The target is a nucleotidyl transferase AbiEii/AbiGii toxin family protein from Coriobacteriia.

Target sequence: MSKVRGIERFADAMSGCKGGYVLIGGGACSVLFDNEGDSFRATEDLDVVVIVDGKGVEFATALWAFIKAAGYETGKVGDGRCTYYRFCLPEGSRQVLDYPGQIELFARHPDFVLEDETSEVAPLSFDGAVSSLSAIILDDGYYEFIRDNATNVEGITLLDALHIIPLKMRAHIDINRSYEEGRHCNDKDRRKHRSDIVRLAGLLPPSARLELIEQMRADAGDFFADFSSYVNRQTDRKERARLQDTLSFLEKVYL

Starting minibinder sequence: MTEEEKKEIDKAIVDFAFLMFIARLALYQFSKENGLSQEEYQRRLAELNRIFRDVVEALKEMKQ

Structure prediction before any mutation:
Amino acid sequence: MSKVRGIERFADAMSGCKGGYVLIGGGACSVLFDNEGDSFRATEDLDVVVIVDGKGVEFATALWAFIKAAGYETGKVGDGRCTYYRFCLPEGSRQVLDYPGQIELFARHPDFVLEDETSEVAPLSFDGAVSSLSAIILDDGYYEFIRDNATNVEGITLLDALHIIPLKMRAHIDINRSYEEGRHCNDKDRRKHRSDIVRLAGLLPPSARLELIEQMRADAGDFFADFSSYVNRQTDRKERARLQDTLSFLEKVYL
Amino acid sequence: MTEEEKKEIDKAIVDFAFLMFIARLALYQFSKENGLSQEEYQRRLAELNRIFRDVVEALKEMKQ
Repeated sequence: MSKVRGIERFADAMSGCKGGYVLIGGGACSVLFDNEGDSFRATEDLDVVVIVDGKGVEFATALWAFIKAAGYETGKVGDGRCTYYRFCLPEGSRQVLDYPGQIELFARHPDFVLEDETSEVAPLSFDGAVSSLSAIILDDGYYEFIRDNATNVEGITLLDALHIIPLKMRAHIDINRSYEEGRHCNDKDRRKHRSDIVRLAGLLPPSARLELIEQMRADAGDFFADFSSYVNRQTDRKERARLQDTLSFLEKVYL
Repeated sequence: MTEEEKKEIDKAIVDFAFLMFIARLALYQFSKENGLSQEEYQRRLAELNRIFRDVVEALKEMKQ
């Protein structure tokens, strides 16, 4: 059984919409680990990229029926304003319905962000890390990477471990950049991304190799420099050796 | 206005938000298929976003 409640119902509802979406984030990881007979951390959330130059309208139409059937409500940001791309089950329904607790949609391209979006558009939002993931998807290189490398596991269109890792590396580095610019540090999310990367690396065959485009390779390089510093700070010899092996392996995969 | 009526307005807002999301996807596809200039595409997108904002604000005011 998948760890995400309602993921099978989601997969069934979207079965006719291949080419309209790609599942990413913790929900995708949960499916991948479950497919290997393992477990991932618990998650109630689906993070879904809409593929606008494919079957996006068909997907959005099917998703609308799914949203209505379960009675999802719009999500809210920290100041109480509603978002119109995050859909949350009401608290009473979460304990009863076999549906994902939250669905968040990510849309490509500034053209889907209103010209007055800073003042007049419901923001794309993601618990505690929305700005960095939103920035990744607005980048044409990362969007195309997601679209072009999607695969299907158990009826769900998603990124596999080899292709999720670069996104998490970028998300981790974006948090570092925010900290260096004097904004509040999301250190919990930063540690979570790093931990997830180490776990995902365990799903890769030893022969795994992926040539990243220049932009993504640079981001991965920044992550590896940061991870190397983290490894060097570990005082437990076994943990340091394990992390060093992971770093060396990931460098072979992506550089 | 009753609490039930307020909840029905909230449901209508969610439905409308999703319809407008679909409309924006459809506009993008229409734009690519018909070769709209960037200026024309942005003008139509701004109109959809204005409609979304005005209707949602009107629905929220009905809950007063």

All structures and effects on binding here are computed rather than measured, with each outcome reflecting how a structure prediction model judges the interface.

## Mutant 1: L45K

The starting design serves as the first parent sequence. L45K replaces its Leu45, on helix 2, which rests against the target's Asp111. The edit is predicted to be tolerated, and the parent sequence stays. Lysine could pair with that aspartate but finds no steady partner, suggesting that the original contact contributes little.

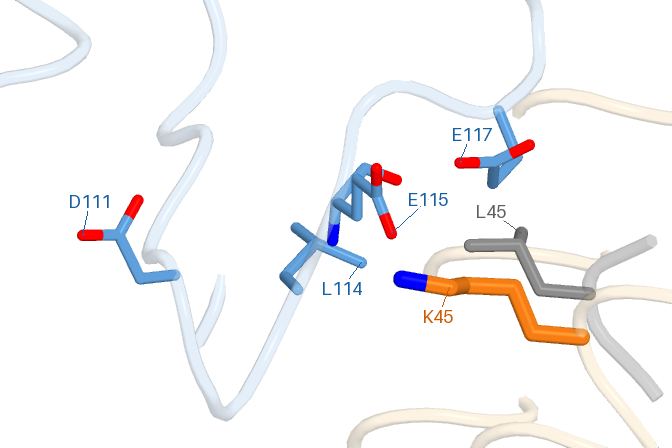
L45K near target Asp111, Leu114 and Glu115, with the old side chain gray, the new one orange and target residues blue. These views use one predicted model apiece and draw its polar contacts as dashes; the text counts only contacts that most of the models share.

## Mutant 2: Q29R

On binder helix 1, Gln29 hydrogen-bonds to the backbone of the target's Gly54. Q29R is predicted to be advantageous and enters the parent sequence. Arginine keeps that bond, lies against target Val57 and forms a salt bridge with target Glu58. Its long stem and charged tip probably suit a spot where nonpolar and acidic residues sit together.

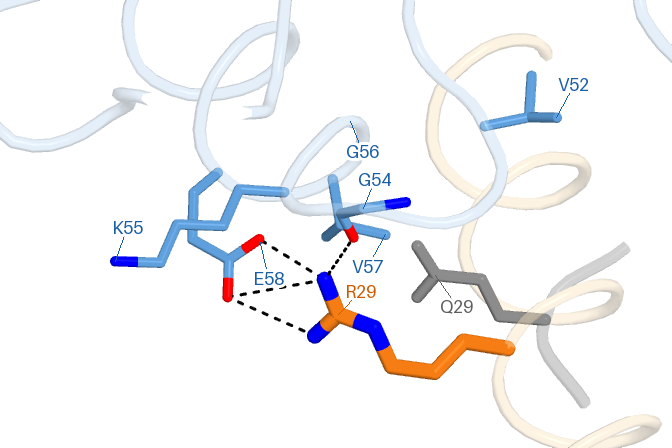
Q29R with target Gly54, Val57 and Glu58.

## Mutant 3: R24Y

R24Y changes the binder's Arg24, a helix 1 residue touching target Phe112. The prediction is advantageous, so the edit is carried forward. In a shifted pose, tyrosine meets both Phe112 and Leu114 of the target, and its ring may cover this nonpolar patch better. The shift could also matter: binder Phe21 gains target Ala107, while binder Phe18 loses target Leu63 and Ile67.

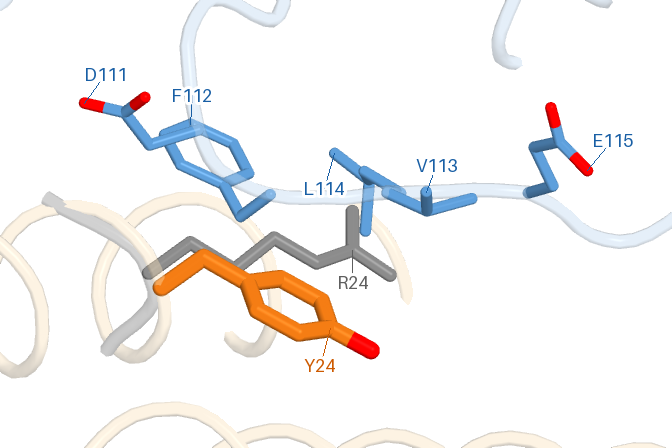
R24Y with target Phe112, Val113 and Leu114.

## Mutant 4: N49V

Asn49, on binder helix 2, only grazes the target's Val113. N49V is predicted to be tolerated and is not kept. The pose shifts, bringing binder Tyr24 against target His109 and Pro110, but valine itself makes no lasting contact. The position appears peripheral.

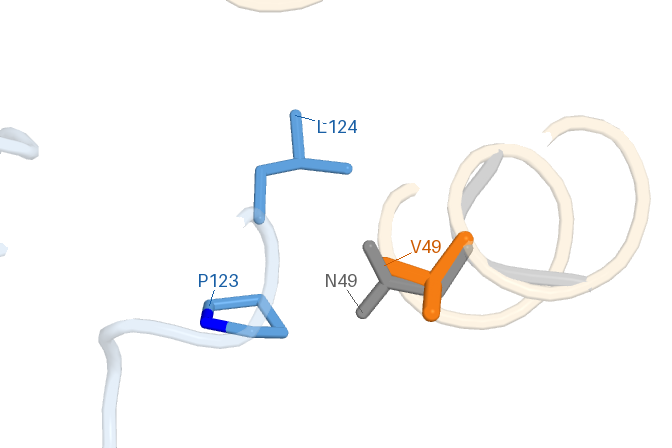
N49V near target Pro123 and Leu124, with the old binder overlaid on the new pose.

## Mutant 5: Y28N

Y28N puts a small amide in place of binder Tyr28, which leans on the target's Asp53 from helix 1. This is predicted to be damaging, and tyrosine stays. Asparagine merely brushes target Val52, although binder Phe21 picks up target Phe112. The shorter side chain probably cannot cover this target loop as the ring does.

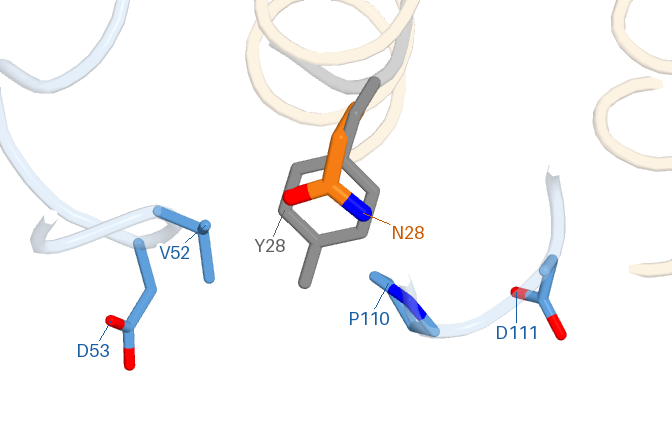
Y28N with target Val52 and Asp53.

## Mutant 6: D15Y

The binder's Asp15, on helix 1, touches target Trp64 and forms a salt bridge with target Lys68. D15Y is predicted to be severely damaging and is dropped. Tyrosine contacts the target's Trp64 and Thr74 and hydrogen-bonds to its Tyr72 backbone, while binder Lys60 pairs with target Glu120. These additions apparently cannot make up for the lost charge pair with Lys68.

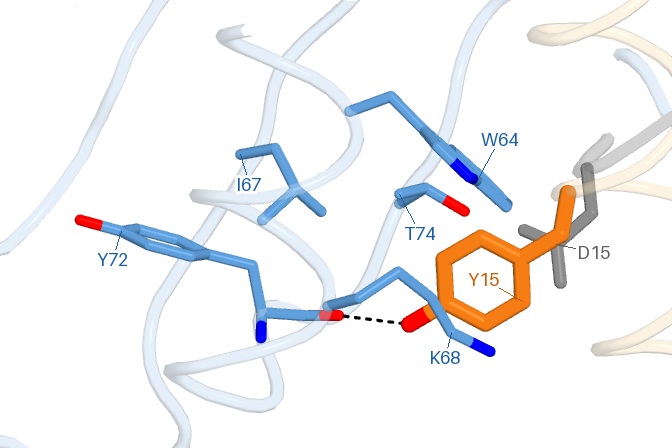
D15Y with target Trp64, Lys68, Tyr72 and Thr74.

## Mutant 7: F18L

F18L alters binder Phe18, which reaches from mid-helix 1 to the target's Ala60, Trp64, Tyr85, Phe87 and Leu105, with a backbone hydrogen bond to Tyr85. The predicted effect is strongly damaging, leaving the parent sequence unchanged. The binder shifts, and leucine touches target Trp64, Ile67 and Phe87 but loses the other partners. Filling this pocket seems to take a larger, flatter side chain.

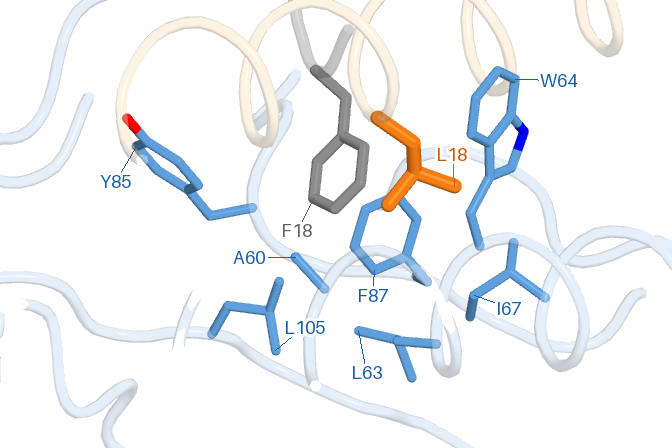
F18L with target Ala60, Trp64, Tyr85, Phe87 and Leu105.

## Mutant 8: L25A

Leu25 of binder helix 1 sits against the target's Val52 and Val57. L25A is predicted to be highly damaging and is set aside. The binder can no longer be placed reliably, so new contacts cannot be read. Trimming leucine to a methyl group plausibly leaves a gap beside the valines.

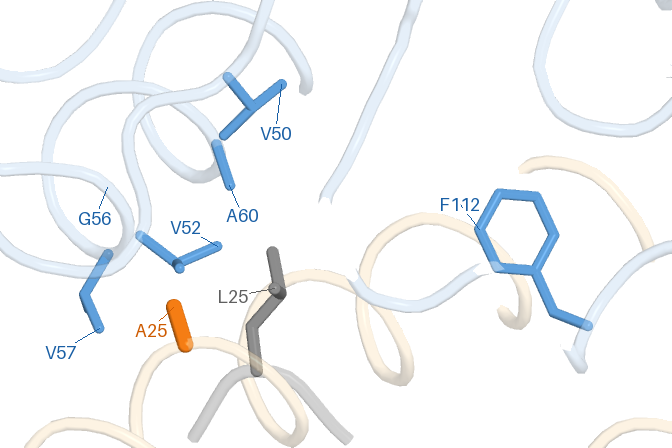
L25A with target Val50, Val52, Val57 and Phe112.

## Mutant 9: V14W, L19F and L25A

This mutant combines V14W, L19F and L25A on helix 1. In the parent sequence, Val14 touches target Thr74, Leu19 touches target Trp64, and Leu25 meets target Val52 and Val57. Together the edits are predicted to be severely damaging, and none is kept. No trustworthy pose emerges. Since L25A does the same alone, the result says little about either aromatic edit.

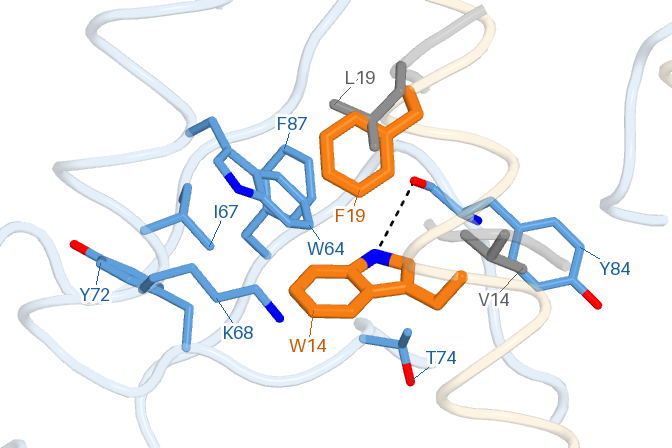
V14W and L19F with target Trp64, Thr74 and Tyr84.

## Mutant 10: I22H

I22H replaces binder Ile22, which faces the target's Ala60 from helix 1. Predicted to be very damaging, the edit is discarded. The binder's placement becomes uncertain, perhaps because a polar ring fits poorly where an aliphatic side chain lies close against the target helix.

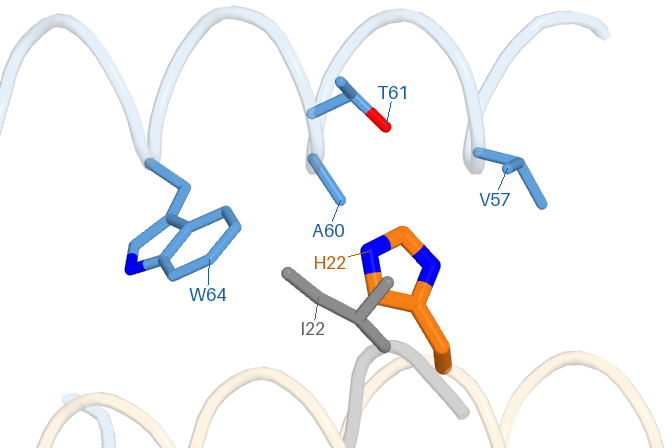
I22H with target Val57, Ala60 and Trp64.

## Mutant 11: F18I

F18I returns to binder Phe18 and its pocket of target Ala60, Trp64, Tyr85, Phe87 and Leu105. The edit is predicted to be strongly damaging, so phenylalanine remains. Like leucine, isoleucine reaches only Trp64, Ile67 and Phe87 on the target, in a shifted pose. Their agreement suggests that hydrophobicity is insufficient here without the ring's size and shape.

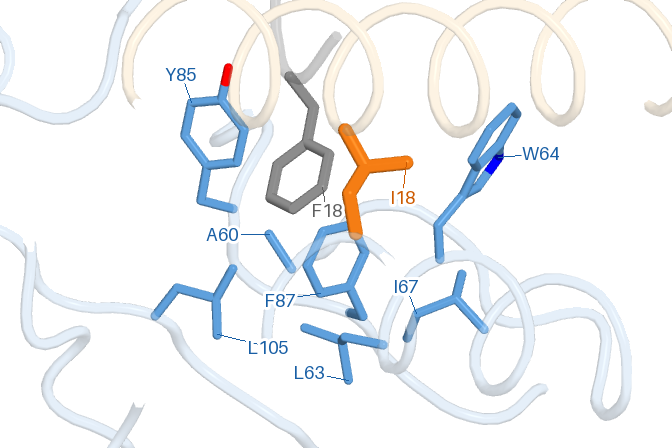
F18I with target Trp64, Ile67, Phe87 and Leu105.

## Mutant 12: V14Y

V14Y enlarges binder Val14, the helix 1 neighbor of target Thr74. It is predicted to be tolerated, and the parent sequence is unchanged. Tyrosine keeps that contact and adds target Tyr84, while a shift brings binder Phe52 to target Pro123. There seems to be room for a ring, but little reward for it.

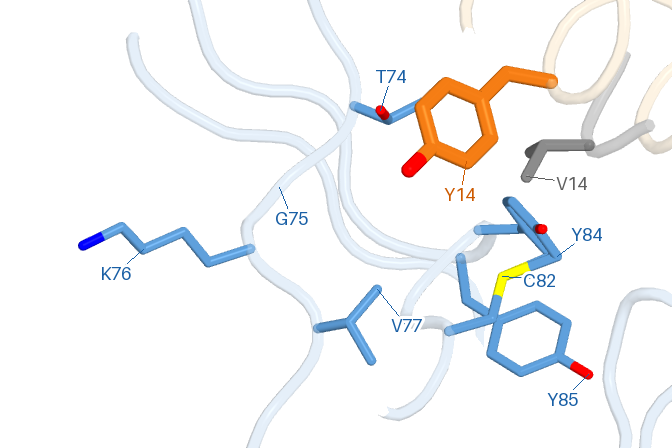
V14Y with target Thr74 and Tyr84.

## Mutant 13: V14N, Y24R and F52Q

Here V14N and Y24R on helix 1 accompany F52Q on helix 2. Beforehand, binder Val14 touches target Thr74, binder Tyr24 touches target Phe112 and Leu114, and binder Phe52 also meets Leu114. The combination is predicted to be advantageous and becomes the parent sequence, undoing R24Y.

The binder's Asn14 now hydrogen-bonds to Thr74 as well as touching it, its Arg24 retains Phe112, and its Gln52 retains Leu114. Giving threonine a polar partner is a plausible benefit, but no mutant isolates it, so the credit belongs to the set.

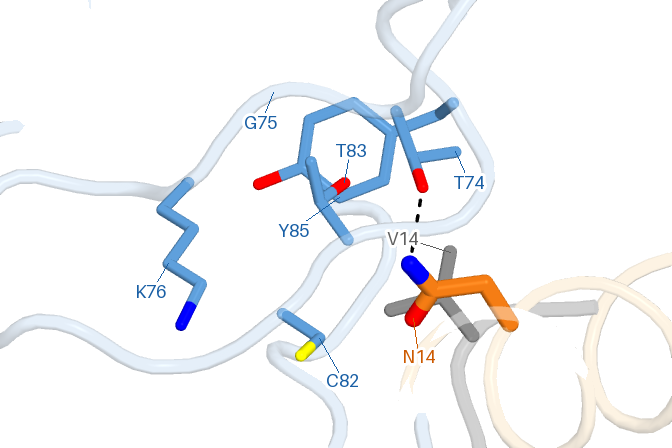
V14N with target Thr74, Gly75 and Lys76.

## Mutant 14: D15W

D15W swaps out binder Asp15, still touching target Trp64 and paired with target Lys68. The prediction is damaging, and aspartate is retained. Tryptophan spreads over the target's Trp64, Ile67, Lys68 and Phe87 but cannot form the salt bridge. Binder Phe18, Leu19 and Arg29 also lose target Ala60, Trp64 and Val57, respectively, so both lost charge and added bulk may contribute.

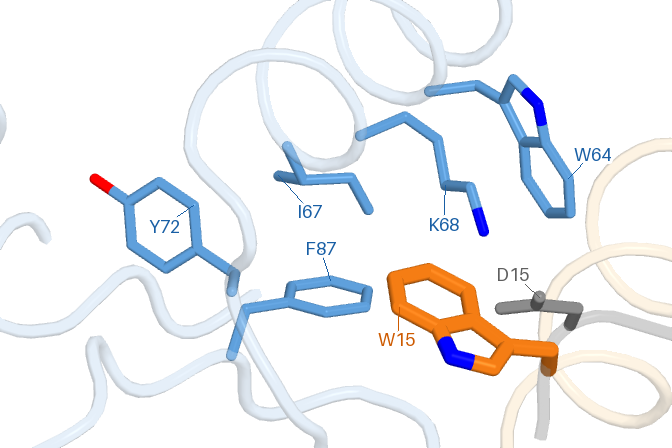
D15W with target Trp64, Ile67, Lys68 and Phe87.

## Mutant 15: D15L, F21L and L45I

D15L, F21L and L45I arrive together. Binder Asp15 engages target Trp64 and Lys68; binder Phe21, on helix 1, nestles among target Val50, Ala107 and Leu124; and binder Leu45 skims target Asp111. This mutant is predicted to be severely damaging and is not adopted.

The binder's Leu15 keeps only Trp64, its Leu21 meets target Tyr85 and Ala107, and its Ile45 and Tyr41 reach target Phe112. The missing salt bridge and the smaller side chain at position 21 are likely causes, though their effects cannot be separated.

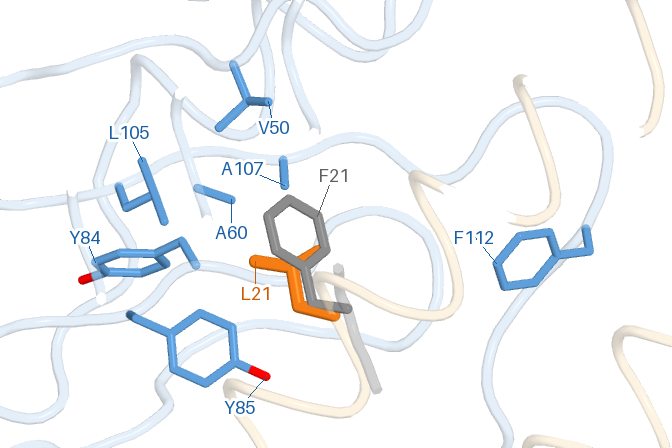
F21L with target Val50, Tyr85 and Ala107.

## Mutant 16: Q42Y

Gln42, on binder helix 2, makes only glancing contact with the target's Asp111. Q42Y is predicted to be tolerated but is not carried forward. Tyrosine settles against that aspartate, while binder Leu25 loses target Val50. Laying a ring on a charged residue at the interface's edge probably offers little.

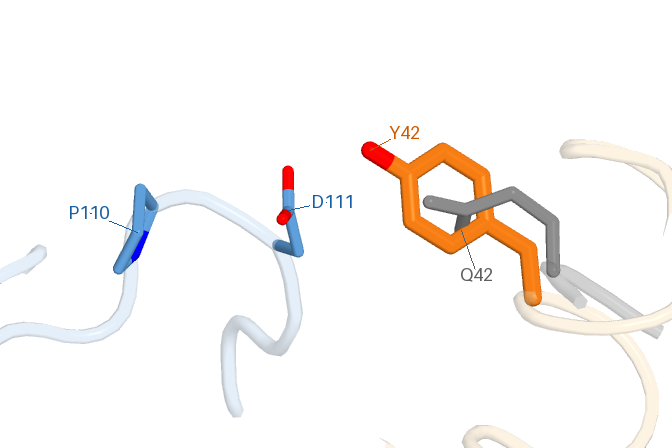
Q42Y with target Pro110 and Asp111.

## Mutant 17: D15E, I22Q and R24I

D15E, I22Q and R24I all fall on binder helix 1, where Asp15 engages target Trp64 and Lys68, Ile22 meets target Ala60, and Arg24 meets target Phe112. The set is predicted to be highly damaging, and the parent sequence stands. The modelled pose is too uncertain to explain why. A polar residue at position 22 is a suspect, given I22H, but the other edits may contribute.

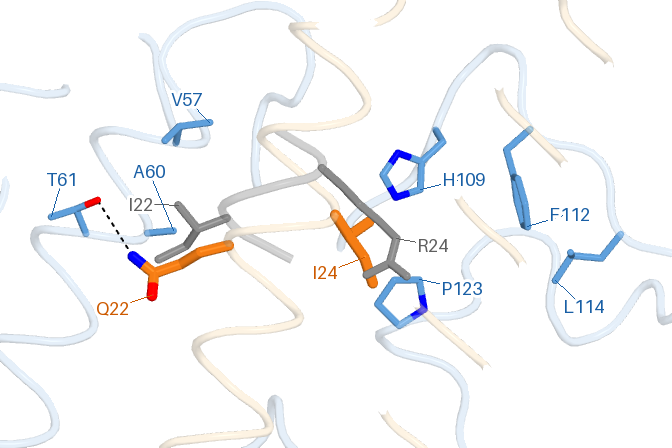
R24I and I22Q with target Ala60, Phe112 and Leu114.

## Mutant 18: L45I

L45I alone changes binder Leu45, in faint contact with the target's Asp111. It is predicted to be tolerated, and leucine stays. Isoleucine reaches target Phe112, while binder Leu25 loses target Val50. This neutral result points to D15L, F21L or both as the likely source of damage in mutant 15.

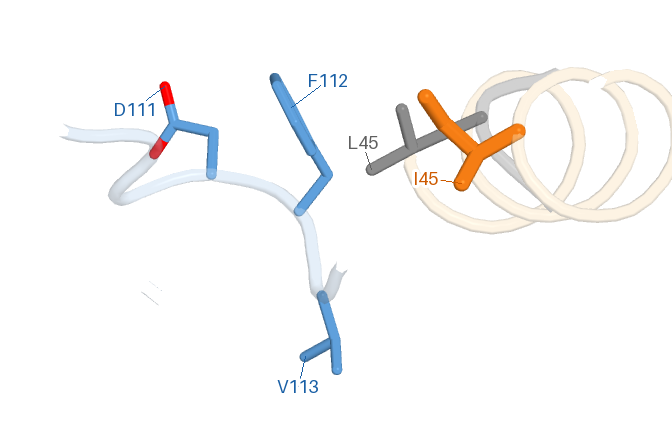
L45I with target Asp111, Phe112 and Val113.

## What the predictions favor

The best design is mutant 13, which differs from the start by V14N, Q29R and F52Q. Its predicted interface is confident and ranks far above the starting one.

Final sequence: MTEEEKKEIDKAINDFAFLMFIARLALYRFSKENGLSQEEYQRRLAELNRIQRDVVEALKEMKQ

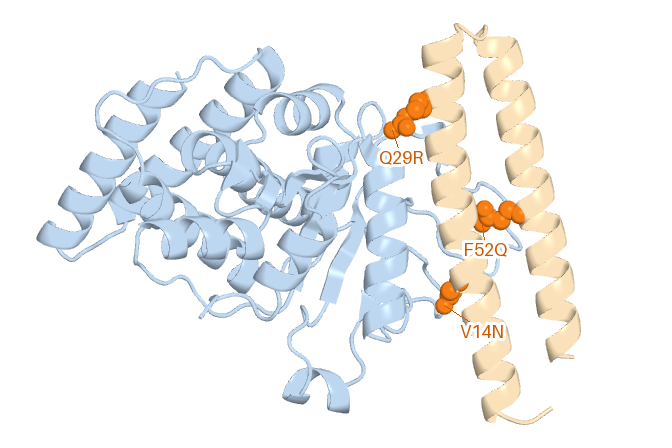
The final complex, with the target pale blue, the binder pale orange and the side chains changed by V14N, Q29R and F52Q as orange spheres.

The predictions favor a binder whose helix 1 presents a nonpolar stripe. Binder Phe18 supplies a ring for the pocket around target Trp64 and Phe87, while binder Ile22 and Leu25 supply aliphatic bulk against target Ala60, Val50, Val52 and Val57. Binder Tyr28 covers the target loop at Asp53. Binder Phe21 is probably worth keeping too, although it is changed only in combination.

Polar partners are favored at both ends of the stripe: binder Asp15 for target Lys68, and binder Arg29 for target Gly54 and Glu58. Binder Asn14, bonded to target Thr74, is favored as a set with binder Arg24 and Gln52. Helix 2 positions 42, 45 and 49 accept the edits tried without predicted gain. The changes to avoid are shrinking binder residues 18, 25 or 28, making position 22 polar, and trading the salt bridge at position 15 for uncharged bulk, even when that bulk adds contacts.